User: The target is a fluoroacetyl-CoA-specific thioesterase-like domain-containing protein from Desulfarculaceae, possibly just one domain of it. Where does this 90-residue minibinder sit on it?

Target: MSQLTPGLKGQLGKLVETADLASAYGNPGVDVLSSMTLMTLLEGSCLRAIEGGLEPGQMTVGARMEMDHLAPTPASFTVTATAELLEVKGPKLVFAVSAHDGVEQVARGRHVRFVVEHERFFQGVTQKAAKRSEV

Starting binder: SNWRVYEVERIGIFFEVDAEDDDGNEASVYLIKYADGTYVVEGFDVDDNPELYDTLAASFRNGKLLEDAPEDIKELYEDIIEEIEEFLAQ

Predicted structure:
Amino acid sequence: MSQLTPGLKGQLGKLVETADLASAYGNPGVDVLSSMTLMTLLEGSCLRAIEGGLEPGQMTVGARMEMDHLAPTPASFTVTATAELLEVKGPKLVFAVSAHDGVEQVARGRHVRFVVEHERFFQGVTQKAAKRSEV
Amino acid sequence: SNWRVYEVERIGIFFEVDAEDDDGNEASVYLIKYADGTYVVEGFDVDDNPELYDTLAASFRNGKLLEDAPEDIKELYEDIIEEIEEFLAQ
């Protein structure tokens, strides 16, 4: 059986830099932390929570991210994302995710990942690439 | 046993399909449908029923239904695929 059990936690922090701002993601003049950077950190914290819990040849893939971006954060703050594994149903993993900027909570949500066999999953991906070449 | 699919949910690339048999046993089956139209079973969840889990796990190899799987599992699988296709046609 895998070592994935409800209650596993992970954390990932980042100093907010200019490249992390919404203005760097195509929203000129909006010099606060991008929702895209937040989502990256939330997913990363989930990966940290399950690090070492997979068997050889397994990986996880993301299937759903739900996030409320609750408050803006300026550059030079450190944002910390946290995840907790809430449910394990066969290959399905459900996480609670949140982030805090040192002053307040700035994100909350849920993330769903699935455990898959690496080679089996990439057989399907490779078949799509082959299908494109047959045009 | 006779199985009934009672719920289909899409969770990104995955489908979660819930079924119940005539004895009240429940199973969830997790699948991906790929662009070439093929389905791959990624796993199962059953509540406190290791014999049922073993039967389901033994019915598939590399995510594909085996020809020698039990007939009720073959019928369940056909119903699962049909319900997913109906879900996608909506």

Model: The site spans target strands bearing hydrophobic V61, A63, V112, F114 and V116 and basic R64, K89 and K92, a loop at G90 and P91, and a helix bearing R120 through K131. The binder faces it mainly with four strands. All structures and outcomes here are computed, and none is measured.

User: With the starting binder as the baseline, what does I11V do?

Model: It is about level by the score, so the baseline stays. On the binder's first strand, valine is one carbon smaller than isoleucine but still rests against target V112 and F114.

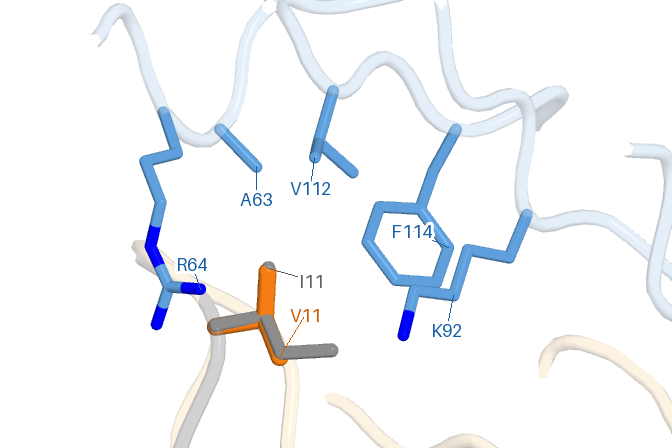
I11V, with the old side chain gray, the new one orange and target residues, including V112 and F114, blue. These views use one predicted model apiece and draw its polar contacts as dashes; the text counts only contacts that most of the models share.

User: What about Y30R/E42S?

Model: This pair is far inferior by the score. In the baseline, Y30 on the binder's third strand lies against target P91, K92 and F114, while E42 on the fourth meets target V116 and forms a salt bridge with R120. The variant cannot be placed reliably, so its contacts are unknown.

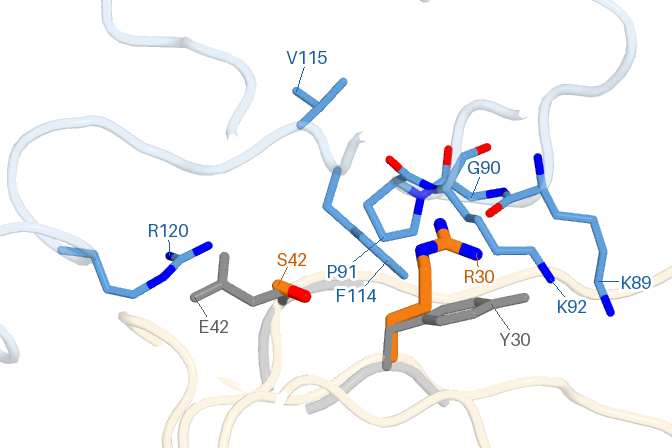
Y30R/E42S laid onto the baseline pose, near target P91, K92, F114 and R120.

User: And I11V/Y30H?

Model: The result is inferior by the score. Binder H30 keeps target P91 and F114 but trades K92 for K89, which binder E16 and D18 also engage more. Since I11V alone changes little, the smaller, more polar histidine ring is the likelier cause.

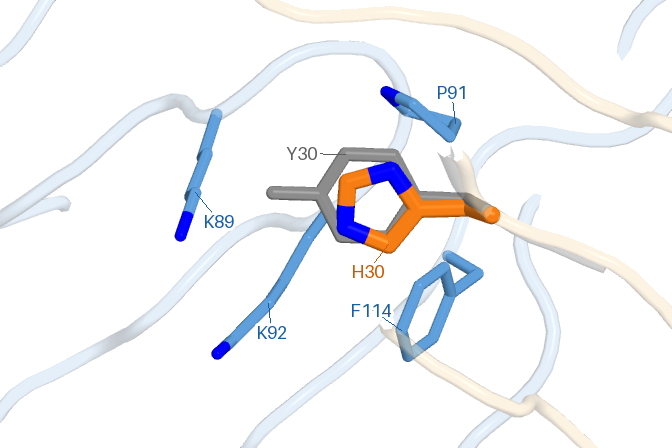
Y30H beside target K89, P91, K92 and F114.

User: How does E9N/E42S fare?

Model: By the score, it is inferior. Binder position 9, on the first strand, loses its salt bridge to target R64. Binder S42 only grazes target P91 and R120, and binder N62 leaves R120. Removing two acids that pair with arginines plausibly hurts, though their shares cannot be separated.

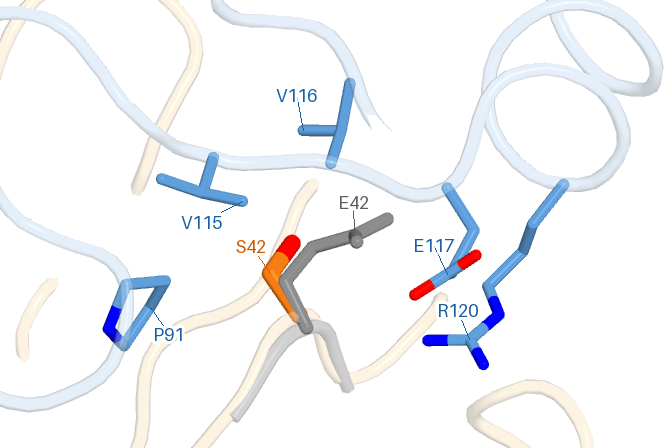
E42S near target P91, V116 and R120.

User: What happens with E9L/I11V?

Model: It comes out inferior by the score. Binder V11 holds its contacts, but uncharged L9 finds no stable partner, which points to the lost salt bridge with target R64.

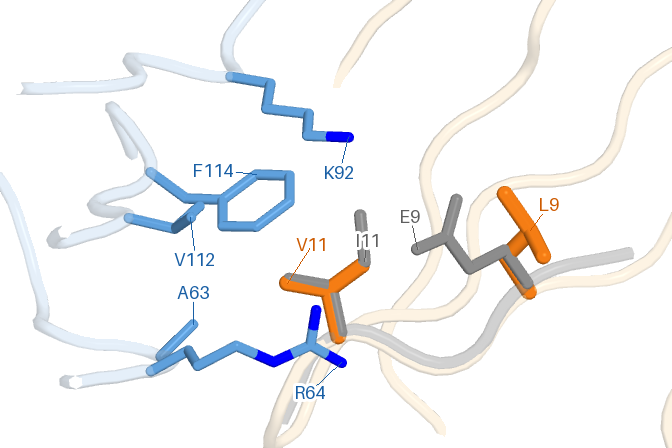
E9L/I11V near target R64, V112 and F114.

User: What does E42I do?

Model: It is superior by the score and becomes the baseline. Isoleucine gives up the glutamate's contacts with target V116 and R120 to lie against P91 and F114. Binder I13 also reaches target F121, while binder N62 leaves R120. Hydrophobic packing apparently can replace this salt bridge, something serine is poorly suited to do.

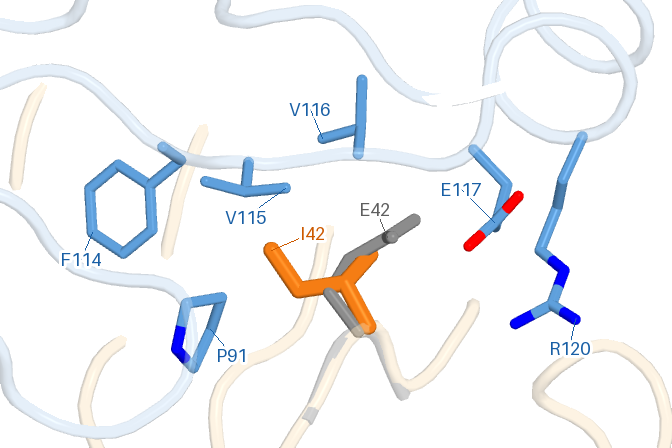
E42I among target P91, F114, V116 and R120.

User: How about Y30L/D36L/D45R?

Model: That step is far inferior by the score. In the baseline, D45 on the binder's fourth strand touches target K89 and hydrogen-bonds to the G90 backbone, while binder loop residue D36 skims the target helix. Arginine near K89 might be repelled, but with no trustworthy placement, none of the edits can be singled out.

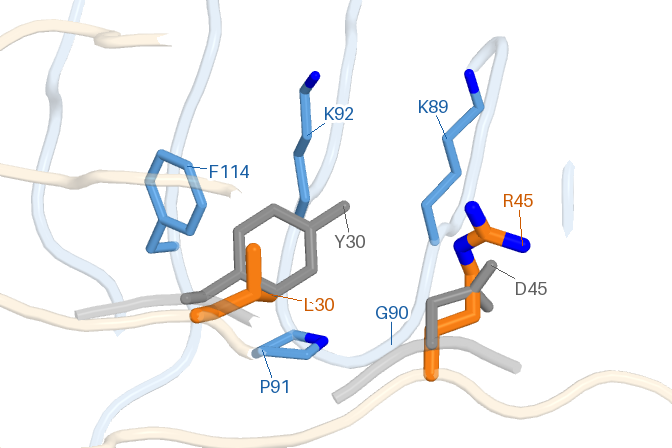
Y30L and D45R with target K89, G90, P91 and F114.

User: And Y34W/D36W?

Model: This pair is superior by the score and is carried forward with E42I. On the binder's third strand, W34 keeps target G124 and adds F121. Binder W36 spreads over target G124, Q127, K128 and K131, hydrogen-bonding to Q127. Glycine has no side chain, which probably leaves room for broad rings against the helix.

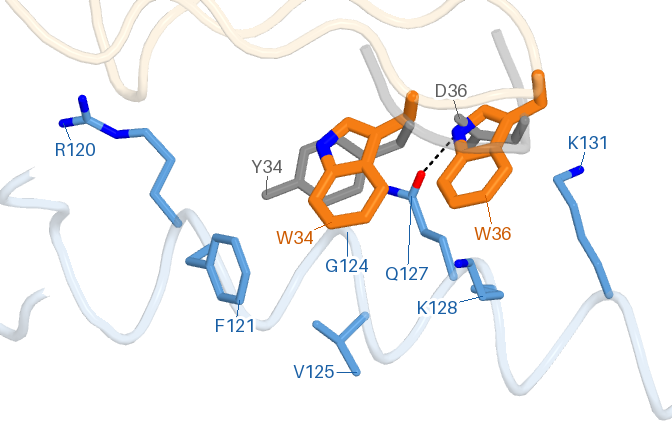
Y34W/D36W beside target F121, G124, Q127, K128 and K131.

User: What comes of E9D/F14I/Y30M?

Model: It proves inferior by the score. The shorter binder D9 loses target R64. On the binder's second strand, F14 covers target V61, A63, F114 and V116, whereas I14 reaches only F114. Binder M30 retains the tyrosine's partners and adds target K89, so the other two edits look more suspect.

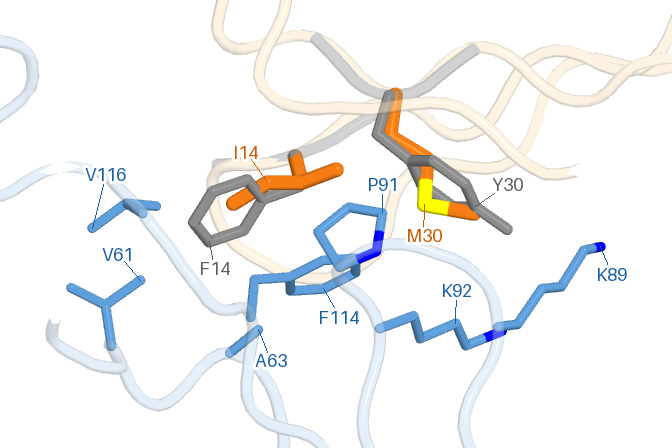
F14I and Y30M near target V61, A63, P91, F114 and V116.

User: What about I11V/G43A?

Model: By the score, this is inferior. Binder V11 keeps its partners, and A43 on the fourth strand presses on target P91, which glycine hardly reaches. However, binder E9, S28 and Y30 lose target R64, K89 and K92, respectively. The added methyl may shift the sheet.

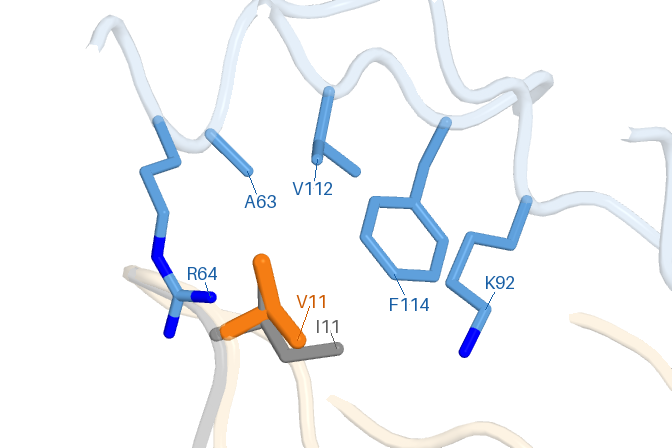
I11V beside target R64, V112 and F114.

User: And D45K?

Model: The score is essentially unchanged, and the edit is not kept. Lysine still touches target K89, though the hydrogen bond to target G90 goes, as does the one from binder S28 to K89. Those bonds seem dispensable, and a positive charge is tolerated here, which weakens the repulsion idea for D45R.

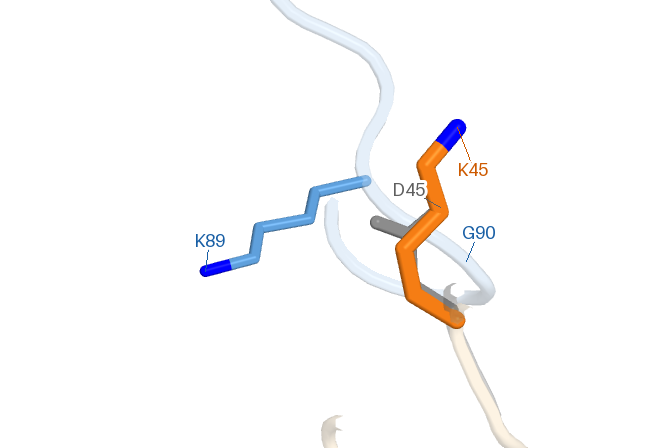
D45K next to target K89 and G90.

User: How does D18N/Y30N fare?

Model: It roughly ties by the score, leaving the baseline in place. Binder N30 keeps target P91 and F114 but drops K92. On the second strand, binder N18 turns a faint contact with target K89 into a hydrogen bond, and binder E16 settles against both lysines. These gains may compensate, so a ring at position 30 is not always required.

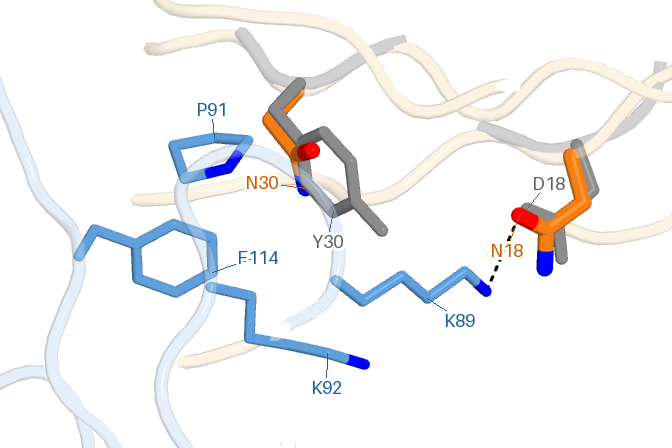
D18N/Y30N near target K89, P91, K92 and F114.

User: What does E9L/F14L/E16D do?

Model: It is inferior by the score, by a wide margin. Binder L9 loses target R64, binder L14 retains only target F114, and binder D16 pairs with target K92 but no longer K89. Shorter reach and lost packing probably add up.

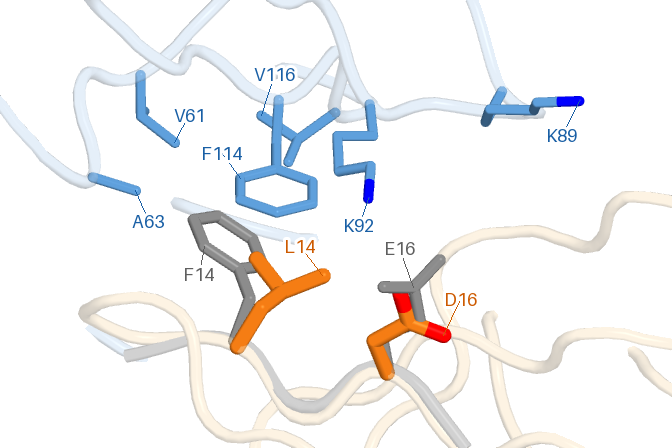
F14L and E16D with target V61, A63, K89, K92 and F114.

User: What about W36D/P50S?

Model: The variant is inferior by the score. Binder D36 holds only target Q127, though it still hydrogen-bonds there. Position 50, in the binder's first helix, has no lasting target contact either way, so losing the indole is the likelier cause, although an effect on the fold is possible.

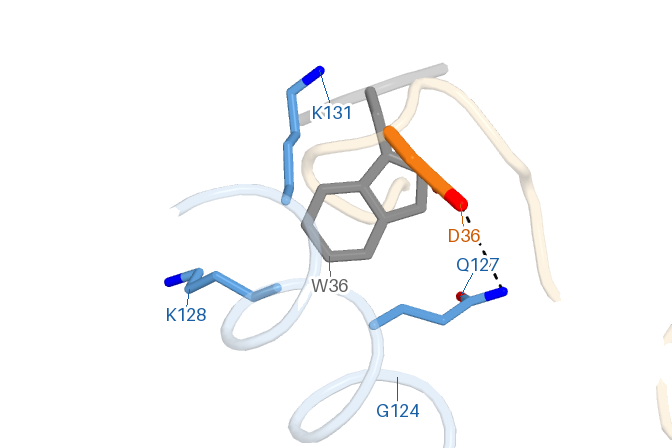
W36D beside target G124, Q127, K128 and K131.

User: And F14I alone?

Model: Alone, it is inferior by the score. Isoleucine keeps target F114 but loses V61, A63 and V116. This suggests that the patch needs the reach of the phenyl ring as well as its hydrophobicity.

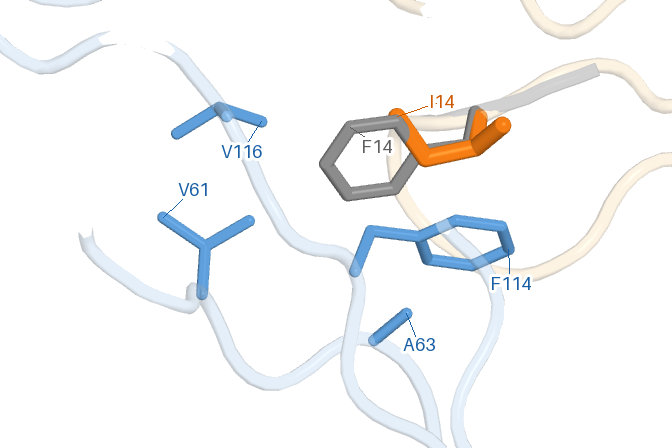
F14I facing target V61, A63, F114 and V116.

User: What happens with I11A/W34L/D45E?

Model: The score marks it as far inferior. Binder A11 merely brushes the isoleucine's partners, L34 loses target F121, and neighbouring binder W36 loses target G124 and its hydrogen bond to Q127. Binder E45 preserves the bond to target G90, so the two shrunken side chains are the likelier causes.

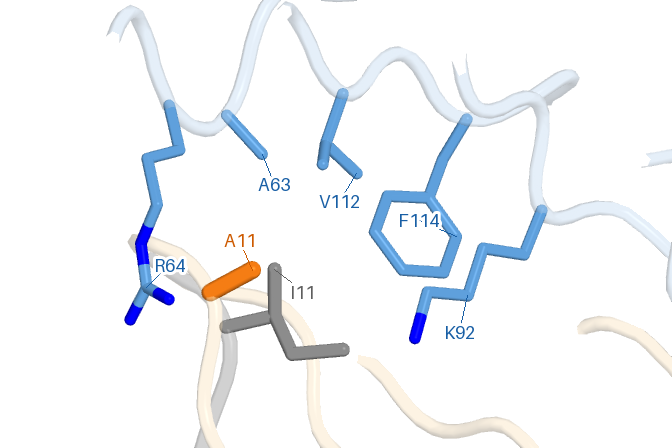
I11A near target A63, R64, V112 and F114.

User: How about Y30W/W34L?

Model: This too is far inferior by the score. Binder W30 adds target K89 and G90, yet binder L34 and I32 lose target F121, and binder W36 loosens again. Both steps containing W34L disturb W36, hinting that W34 supports it, though neither isolates that edit.

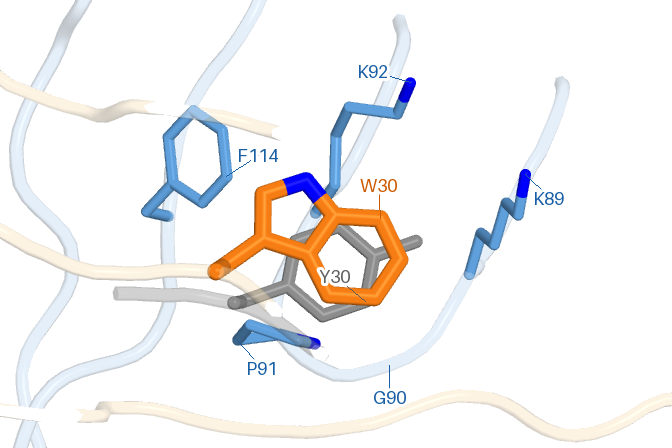
Y30W beside target K89, G90, P91, K92 and F114.

User: And I11A by itself?

Model: It is inferior by the score. Isoleucine sits against target R64, V112 and F114, whereas alanine just grazes A63 and F114. Binder E9 also switches from target R64 to K92. A methyl seems too small for a space that valine fills adequately.

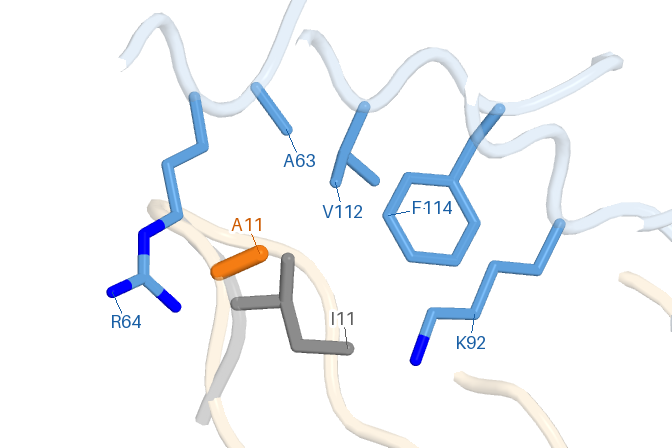
I11A with target A63, R64, K92, V112 and F114.

User: What does I13M/Y30F/I42E do?

Model: It is superior by the score and becomes the baseline. Binder loop residue M13 reaches target F121, which I13 no longer holds steadily, while binder W34 lets go of it. Binder F30, lacking the hydroxyl, keeps the tyrosine's partners and adds target K89. Binder E42 gives up target P91 and F114 but restores the R120 salt bridge, and binder N62 returns to R120. No single edit can take the credit, and the preference at 42 may depend on its neighbours.

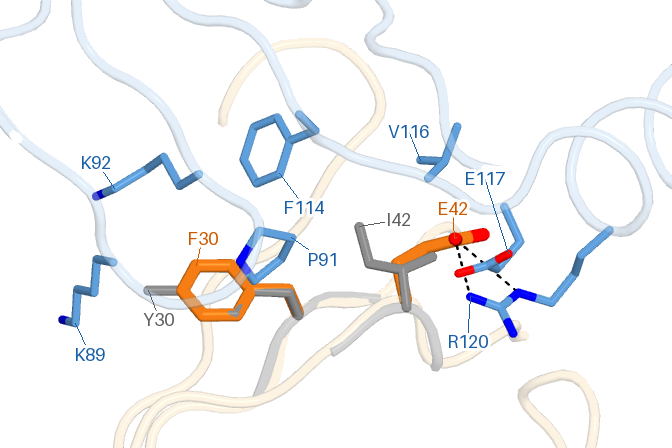
Y30F and I42E near target K89, P91, F114, V116 and R120.

User: Which design is best overall?

Model: This latest baseline, which carries I13M/Y30F/Y34W/D36W. It is far superior to the start by the score, and its interface is predicted with confidence.

Final binder: SNWRVYEVERIGMFFEVDAEDDDGNEASVFLIKWAWGTYVVEGFDVDDNPELYDTLAASFRNGKLLEDAPEDIKELYEDIIEEIEEFLAQ

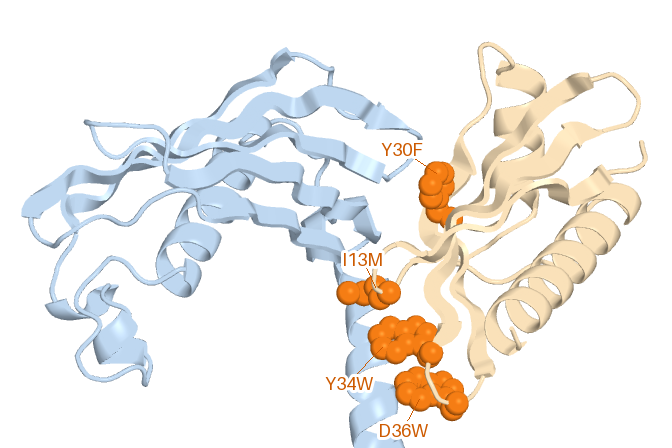
The whole final complex, with the target pale blue, the binder pale orange and the side chains of I13M/Y30F/Y34W/D36W as orange spheres.

User: What does this target want from a binder?

Model: The predictions favor hydrophobic cover for the target's strands: phenylalanine at binder position 14, and isoleucine or valine at 11. Against the target helix they favor tryptophans at 34 and 36, with binder M13 and I32 meeting target F121. Phenylalanine or tyrosine suits position 30, though asparagine is tolerated alongside D18N.

Around this core, they favor binder E16 reaching target K89 and K92, and either glutamate or isoleucine at 42, depending on context. Binder E9 looks worth keeping, since every variant replacing it is inferior, although its salt bridge is absent from the final interface. Position 45 accepts aspartate or lysine.

The predictions disfavor alanine at 11 and branched aliphatic side chains at 14. On the weaker evidence of combined edits, they also disfavor smaller residues at 34 or 36 and alanine in place of binder G43.